The target is a YqcC-like domain-containing protein from Ferrimonas balearica.

Target sequence: MPHSAPISVTLDAIEHAMKVAGLWQTVPPSPEALASSQPFCCDTLTFEQWCQWILLPRLRALLDAGMPLPGNAAMAPMGEEMWRGRPECEPVLEQLRLLDNQLSGTPE

Starting nanobody, numbered sequentially along the chain: DVQLVESGGGLVQPGGSLRLSCAASESIFRSNDMAWYRQGPGEQRELVAVILIGLGTKYADSVKGRFTISRDNAKNMVYLLMSNLRPEDTAVYYCNRLTGGPWGQGTQVTVSS

Backbone model:
């Protein structure tokens, strides 16, 4: 049932929901911040920066190339923790939950 | 300013092995997922292997189990170990970021009996 087109729709919905929630920035993080070797760049980026500048470009590039997507990401739990108490982020979380489910159904 | 230099290609028999190397400038290499692409005669450039920061490696179905991508962050180097090579692997091989950018000259791999 799900194809790469449904995942790309979810990625677009994440971007839209982030813009509505005020999480989308126009100025990228520094190259040093993007160079973190820590999971989610947790020492240098906010989670929303990681989504915007790492996650979405990576997944879009993999989809465009017809490559396997990572199947073990758990983005929604991270967002639930980092955005606790921020109801404006709930539409983003809904899309991240959908993405996590879609990625879990796409074995390498 | 030379940003990407691929090397290690050559002529090899079917079933053989080669190791490709890519020297990347720090601006290309640092903070980026790195990939190998190839372009066969009359074909579009295609991604064959990627190493994702924090998530490991992914491969195109046509090379899975035969190719291994790796990186050396201290030297800004990316490698592609190719084994059990087949004639359809004949191509010019390029390295780059997963999201693309300027391209090097590539390195020719020819698999012929």
């Amino acid at each position: 049932m799900p194809h790469s087109a449904p995942i790309s729709v979810t990625l677009d919905a994440i971007e839209h929901a982030m813009k509505v929630a005020g999480l989308w920035q126009t100025v990228p993080p520094s190259p040093e911040a993007l160079a973190s070797s820590q999971p989610f760049c947790c020492d240098t980026l906010t989670f929303e920066q990681w989504c915007q500048w790492i996650l979405l470009p990576r997944l879009r590039a993999l989809l465009d190339a017809g490559m396997p997507l990572p199947g073990n990401a758990a983005m929604a739990p991270m967002g639930e923790e980092m955005w606790r108490g921020r109801p404006e982020c709930e539409p983003v979380l809904e899309q991240l939950r959908l993405l996590d489910n879609q990625l879990s159904g796409t074995p390498e | 300013d030379v940003q990407l230099v691929e090397s290690g290609g050559g002529l090899v028999q079917p079933g053989g092995s080669l190791r490709l190397s890519c020297a990347a400038s720090e601006s290309i290499f640092r903070s980026n997922d790195m990939a190998w692409y190839r372009q066969g005669p009359g074909e579009q450039r295609e991604l064959v292997a990627v190493i994702l920061i924090g998530l490991g490696t992914k491969y195109a179905d046509s090379v899975k189990g035969r190719f291994t991508i790796s990186r050396d962050n201290a030297k800004n180097m990316v490698y592609l170990l190719m084994s059990n090579l087949r004639p359809e692997d004949t191509a010019v091989y390029y390295c780059n970021r997963l999201t693309g950018g300027p391209w090097g000259q590539g390195t020719q791999v020819t698999v012929s009996s």

All structures and binding outcomes here are computational predictions, and none has been measured.

## Mutant 1

Against the starting design, the first parent, mutating isoleucine 53 to methionine (CDR2) and leucine 98 to phenylalanine (CDR3) is computed to be strongly negative for binding. In the parent, the Ile53 backbone hydrogen-bonds to target Arg58, and Leu98 rests against target Arg58, Ala61 and Leu62. The mutant cannot be placed reliably. An aromatic ring may crowd that helical patch, but the two mutations are not separated.

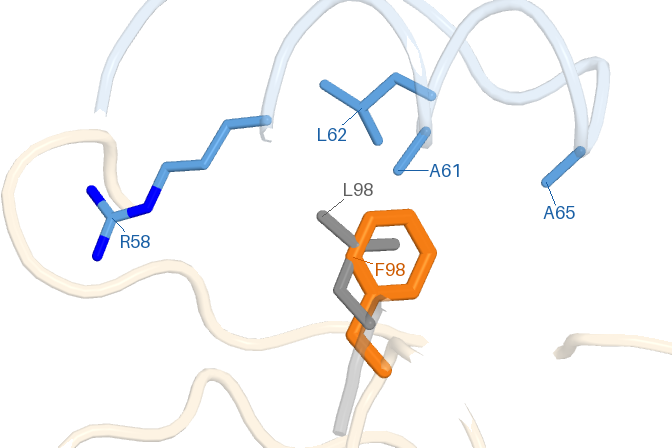
Leucine 98 to phenylalanine beside target Arg58, Ala61 and Leu62, with the old side chain gray, the new one orange and target residues blue. Throughout, dashed lines are the polar contacts of just the one model drawn; some don't hold up in repeat predictions, and the text doesn't count them.

## Mutant 2

Taken together, aspartate 33 to lysine (CDR1) and leucine 55 to isoleucine (CDR2) appear to disfavor predicted binding severely. Asp33 forms a salt bridge with target Arg58, while Leu55 contacts target Arg58 and Pro70. No dependable complex emerges. Placing a positive charge opposite the arginine is the likelier cause.

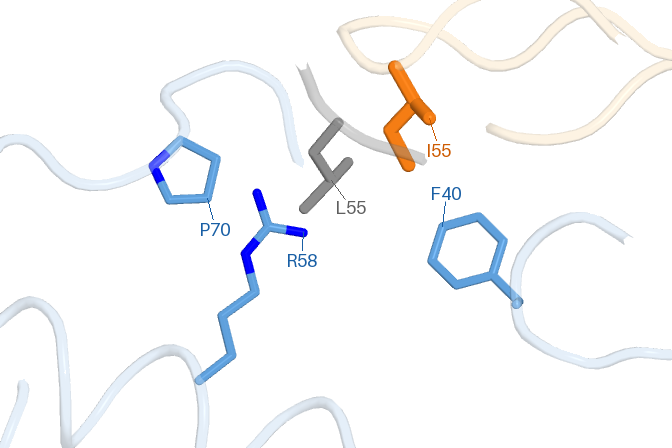
Leucine 55 to isoleucine with target Phe40, Arg58 and Pro70.

## Mutant 3

If serine 31 is changed to glycine in CDR1, predicted binding goes up. Ser31 lies against target Ala35, whereas Gly31 only grazes target Pro31, Leu34 and Ala35. These contacts do not explain the gain, though glycine may let the loop settle more comfortably. This mutant becomes the parent.

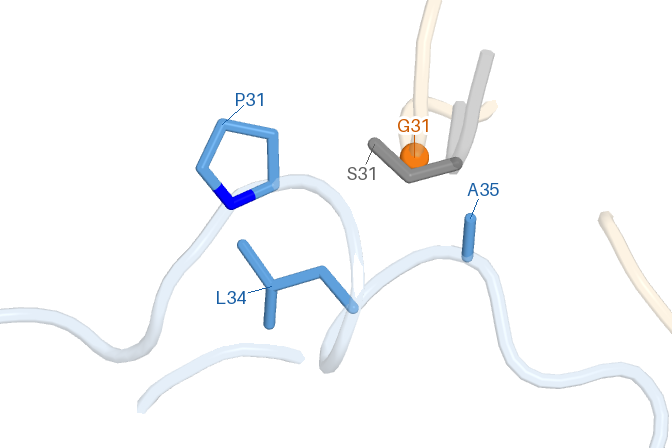
Serine 31 to glycine with target Pro31, Leu34 and Ala35.

## Mutant 4

Relative to the new parent, threonine 99 to tryptophan in CDR3 is computed to be strongly negative for binding. Thr99 sits against target Pro57, and the mutant has no credible binding geometry. The site may not accommodate a bulky indole in place of threonine.

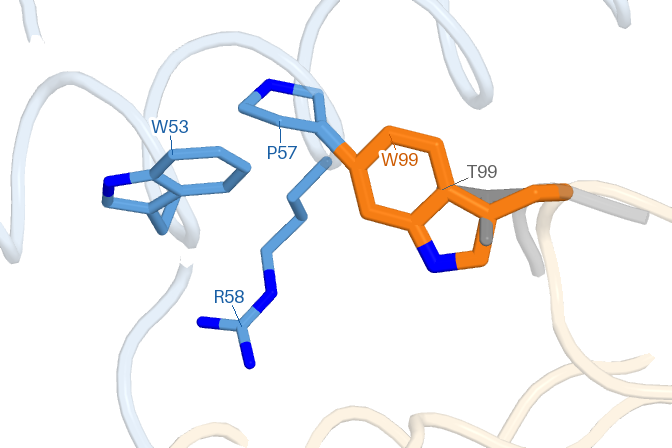
Threonine 99 to tryptophan with target Trp53, Pro57 and Arg58.

## Mutant 5

In combination, glycine 31 to serine and aspartate 33 to methionine, both in CDR1, appear highly unfavorable for predicted binding. The parent's Gly31 brushes the target around Ala35, and Asp33 pairs with target Arg58. The mutant's placement is uncertain. Because the starting design tolerates Ser31, the collapse points to methionine, which cannot form the salt bridge.

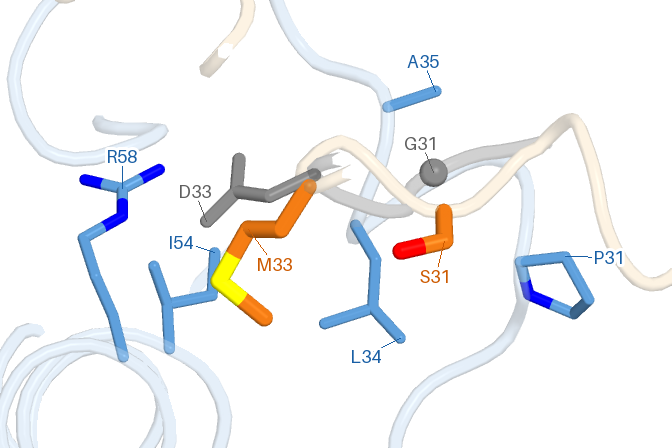
Aspartate 33 to methionine and glycine 31 to serine, laid onto the parent's pose, with target Pro31, Leu34, Ala35 and Arg58.

## Mutant 6

If leucine 98 is changed to glutamine, predicted binding drops sharply. Leu98 covers target Ala61, Leu62 and part of Arg58, and no reliable complex forms in the model without it. A polar amide is probably a poor match for this largely nonpolar surface.

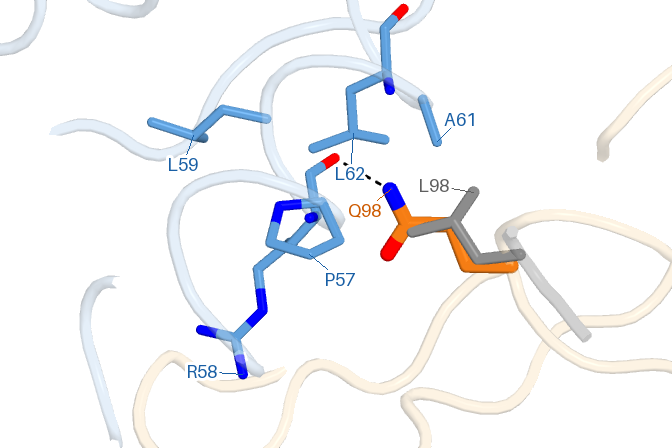
Leucine 98 to glutamine with target Pro57, Arg58, Ala61 and Leu62.

## Mutant 7

Computed against the parent, arginine 30 to lysine (CDR1) with leucine 55 to isoleucine (CDR2) is positive for binding. Arg30 only skims target Pro31, Glu32 and Ala35, whereas Lys30 settles against Pro31 and Glu32 and forms a salt bridge with the latter. Ile55 keeps leucine's contact with target Pro70. The new charge pair is a plausible source of the gain, although neither mutation is tested alone. Both join Gly31 in the parent, and the tolerance of Ile55 further implicates Lys33 in mutant 2.

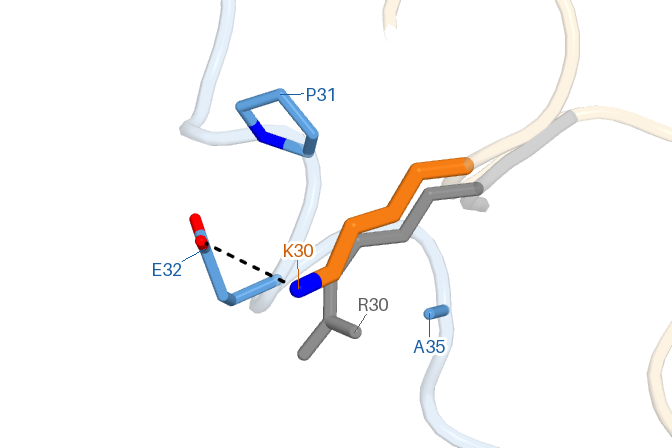
Arginine 30 to lysine with target Pro31, Glu32 and Ala35.

## Mutant 8

On its own, leucine 98 to threonine appears to disfavor predicted binding heavily. The parent's contacts with target Arg58, Ala61 and Leu62 give way to an ill-defined complex. Threonine is shorter and more polar than leucine, and either difference could matter.

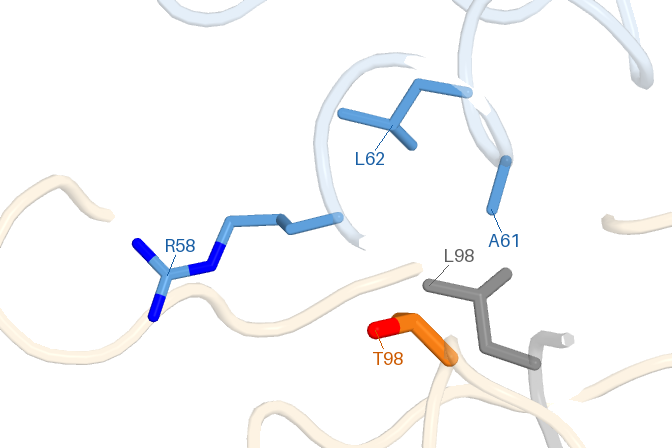
Leucine 98 to threonine with target Arg58, Ala61 and Leu62.

## Mutant 9

If leucine 98 is changed to valine, predicted binding falls steeply. The mutant finds no convincing position on the target, even though valine is nonpolar. Together with glutamine and threonine, this suggests that covering target Arg58, Ala61 and Leu62 takes leucine's reach and shape as well as its hydrophobicity.

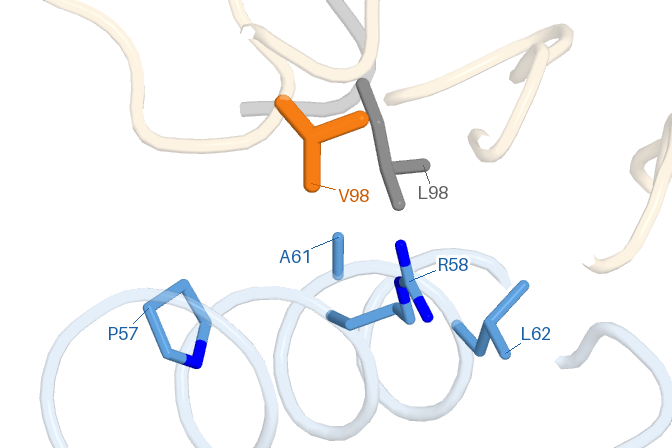
Leucine 98 to valine with target Pro57, Arg58, Ala61 and Leu62.

## Mutant 10

Compared with the parent, valine 50 to methionine with isoleucine 55 to lysine, both in CDR2, is computed to be very negative for binding. Val50 lightly contacts target Leu62 and Met67, and Ile55 leans on target Pro70. The mutant cannot be positioned with confidence. Methionine may crowd the interface, or lysine's charge may suit the proline ring poorly.

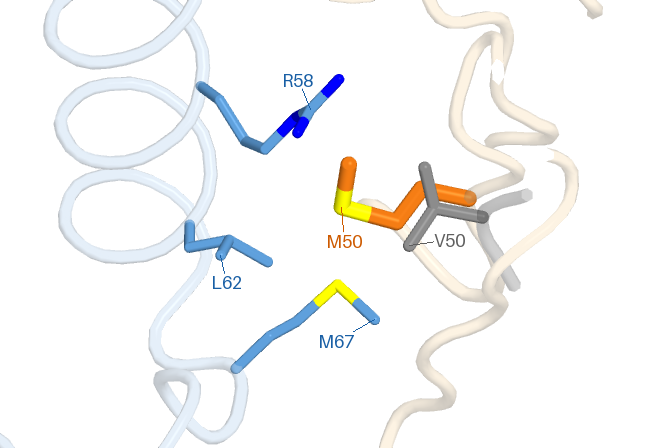
Valine 50 to methionine with target Arg58, Leu62 and Met67.

## Mutant 11

By itself, threonine 99 to proline appears to carry a large penalty in predicted binding. Thr99 contacts target Pro57, but the mutant yields no trustworthy complex. Proline restricts the backbone and could displace neighboring Leu98. Like tryptophan, it may disturb a close fit at this part of CDR3.

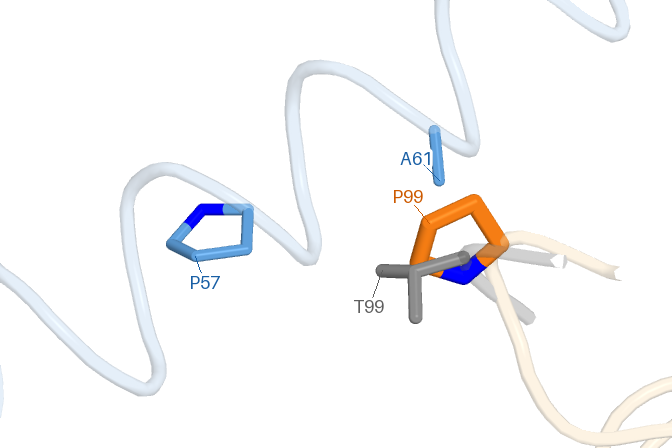
Threonine 99 to proline with target Pro57 and Ala61.

## Mutant 12

If leucine 52 is changed to tryptophan in CDR2, predicted binding goes down markedly. Leu52 contacts target Arg58, and Trp52 reaches target Leu62 as well. Binder Ile53 also gains contact with target Leu34, and Ile55 with target Ser37. However, Lys30 loses its contact and salt bridge with target Glu32, and the backbone hydrogen bond from Ile53 to target Arg58 disappears. The large ring seems to shift the binder, trading specific polar interactions for packing that does not compensate.

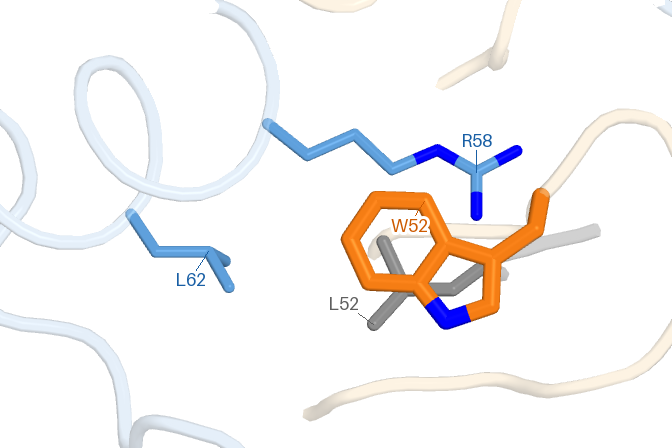
Leucine 52 to tryptophan with target Arg58 and Leu62.

## Mutant 13

Set against the parent, glycine 54 to glutamate with tyrosine 59 to proline, both in CDR2, is computed to be strongly negative for binding. Gly54 has only marginal contact with target Ser37, as does Tyr59 with target Met67 and Pro68. The mutant's binding mode is unresolved. Such light contacts explain little, but removing a glycine or introducing a proline could distort the backbone.

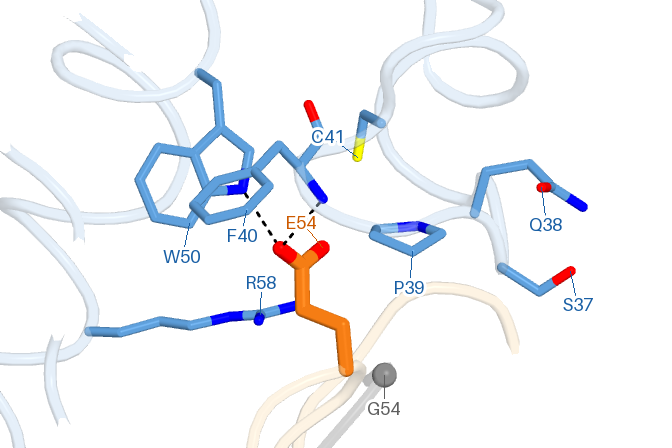
Glycine 54 to glutamate with target Ser37, Gln38, Pro39, Phe40 and Arg58.

## Mutant 14

As a pair, leucine 52 to arginine and tyrosine 59 to proline appear to disfavor predicted binding greatly. Leu52 lies against target Arg58, and Tyr59 grazes target Met67 and Pro68. No reliable arrangement is found for the mutant. Arg52 could repel the target arginine, but Pro59, shared with mutant 13, may be enough to account for both results.

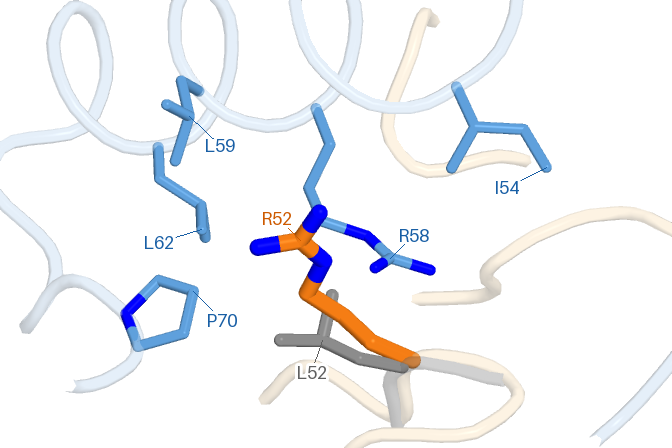
Leucine 52 to arginine, laid onto the parent's pose, with target Ile54, Arg58, Leu62 and Pro70.

## Mutant 15

If leucine 52 is changed to methionine and isoleucine 53 to valine, predicted binding goes down. Met52 retains the contact with target Arg58. Val53 keeps the backbone hydrogen bond to that residue and adds contact with target Ala35, while Ile55 now reaches Arg58 too. The contacts do not account for the decline, which is milder than with Trp52.

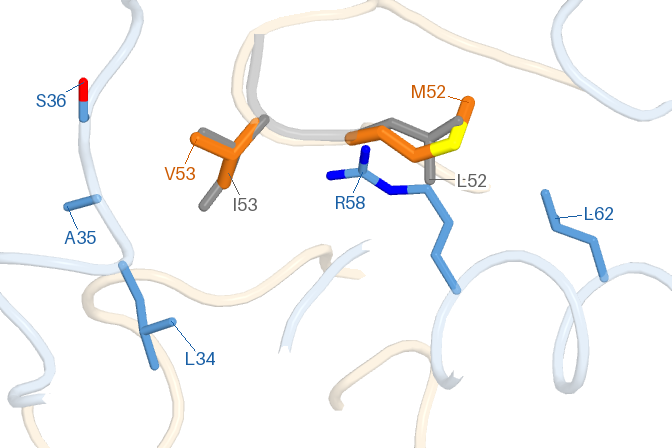
Isoleucine 53 to valine and leucine 52 to methionine with target Leu34, Ala35, Arg58 and Leu62.

## Mutant 16

Relative to the parent, leucine 52 to isoleucine with leucine 98 to phenylalanine is computed to be strongly negative for binding. Both leucines contact target Arg58, and Leu98 also covers target Ala61 and Leu62. The mutant has no well-supported placement. Phe98 is shared with mutant 1 and may be too bulky, though it is never tested alone.

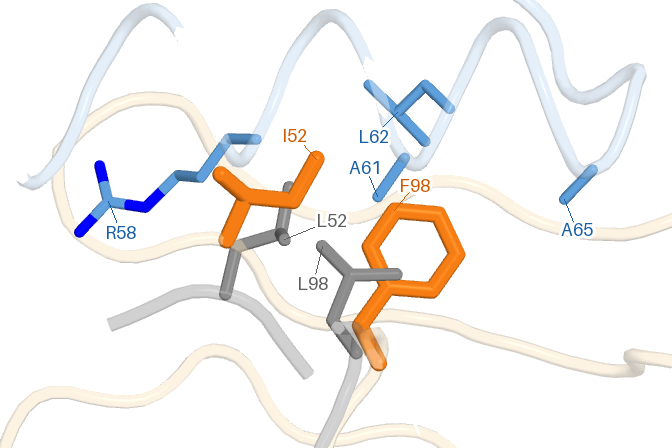
Leucine 98 to phenylalanine and leucine 52 to isoleucine with target Arg58, Ala61, Leu62 and Ala65.

## Best design and target preferences

The best design is mutant 7, which carries arginine 30 to lysine, serine 31 to glycine and leucine 55 to isoleucine. It is predicted to bind far better than the starting nanobody, with moderate confidence in the modelled interface.

Final sequence: DVQLVESGGGLVQPGGSLRLSCAASESIFKGNDMAWYRQGPGEQRELVAVILIGIGTKYADSVKGRFTISRDNAKNMVYLLMSNLRPEDTAVYYCNRLTGGPWGQGTQVTVSS

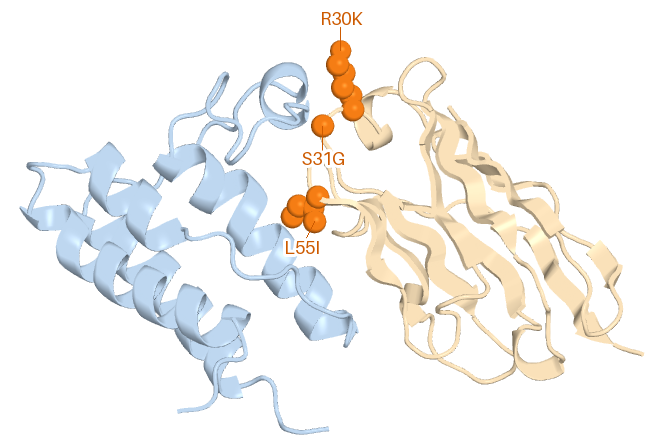
The final complex, with the target pale blue, the binder pale orange and side chains that differ from the start as orange spheres.

The predictions favor a binder organized around target Arg58, with an acidic partner at binder position 33, leucine alongside at 52 and a backbone hydrogen bond from 53. They favor leucine at 98 over target Arg58, Ala61 and Leu62, and threonine at 99 against target Pro57. In CDR1, they favor glycine at 31 and lysine at 30 facing target Glu32. Binder Ile55 supplies an aliphatic contact with target Pro70, while framework Leu47 meets target Ala65 and Met67 and binder Lys58 meets target Pro68, although these last two binder positions are never varied.

The predictions disfavor losing the negative charge at 33, shorter or polar side chains at 98, tryptophan at 52 or 99, and proline at 99. Phenylalanine at 98 and proline at 59 are also suspect, on the evidence of paired mutations only. Extra packing appears to be a poor exchange for the salt bridge to target Glu32 and the backbone hydrogen bond to target Arg58.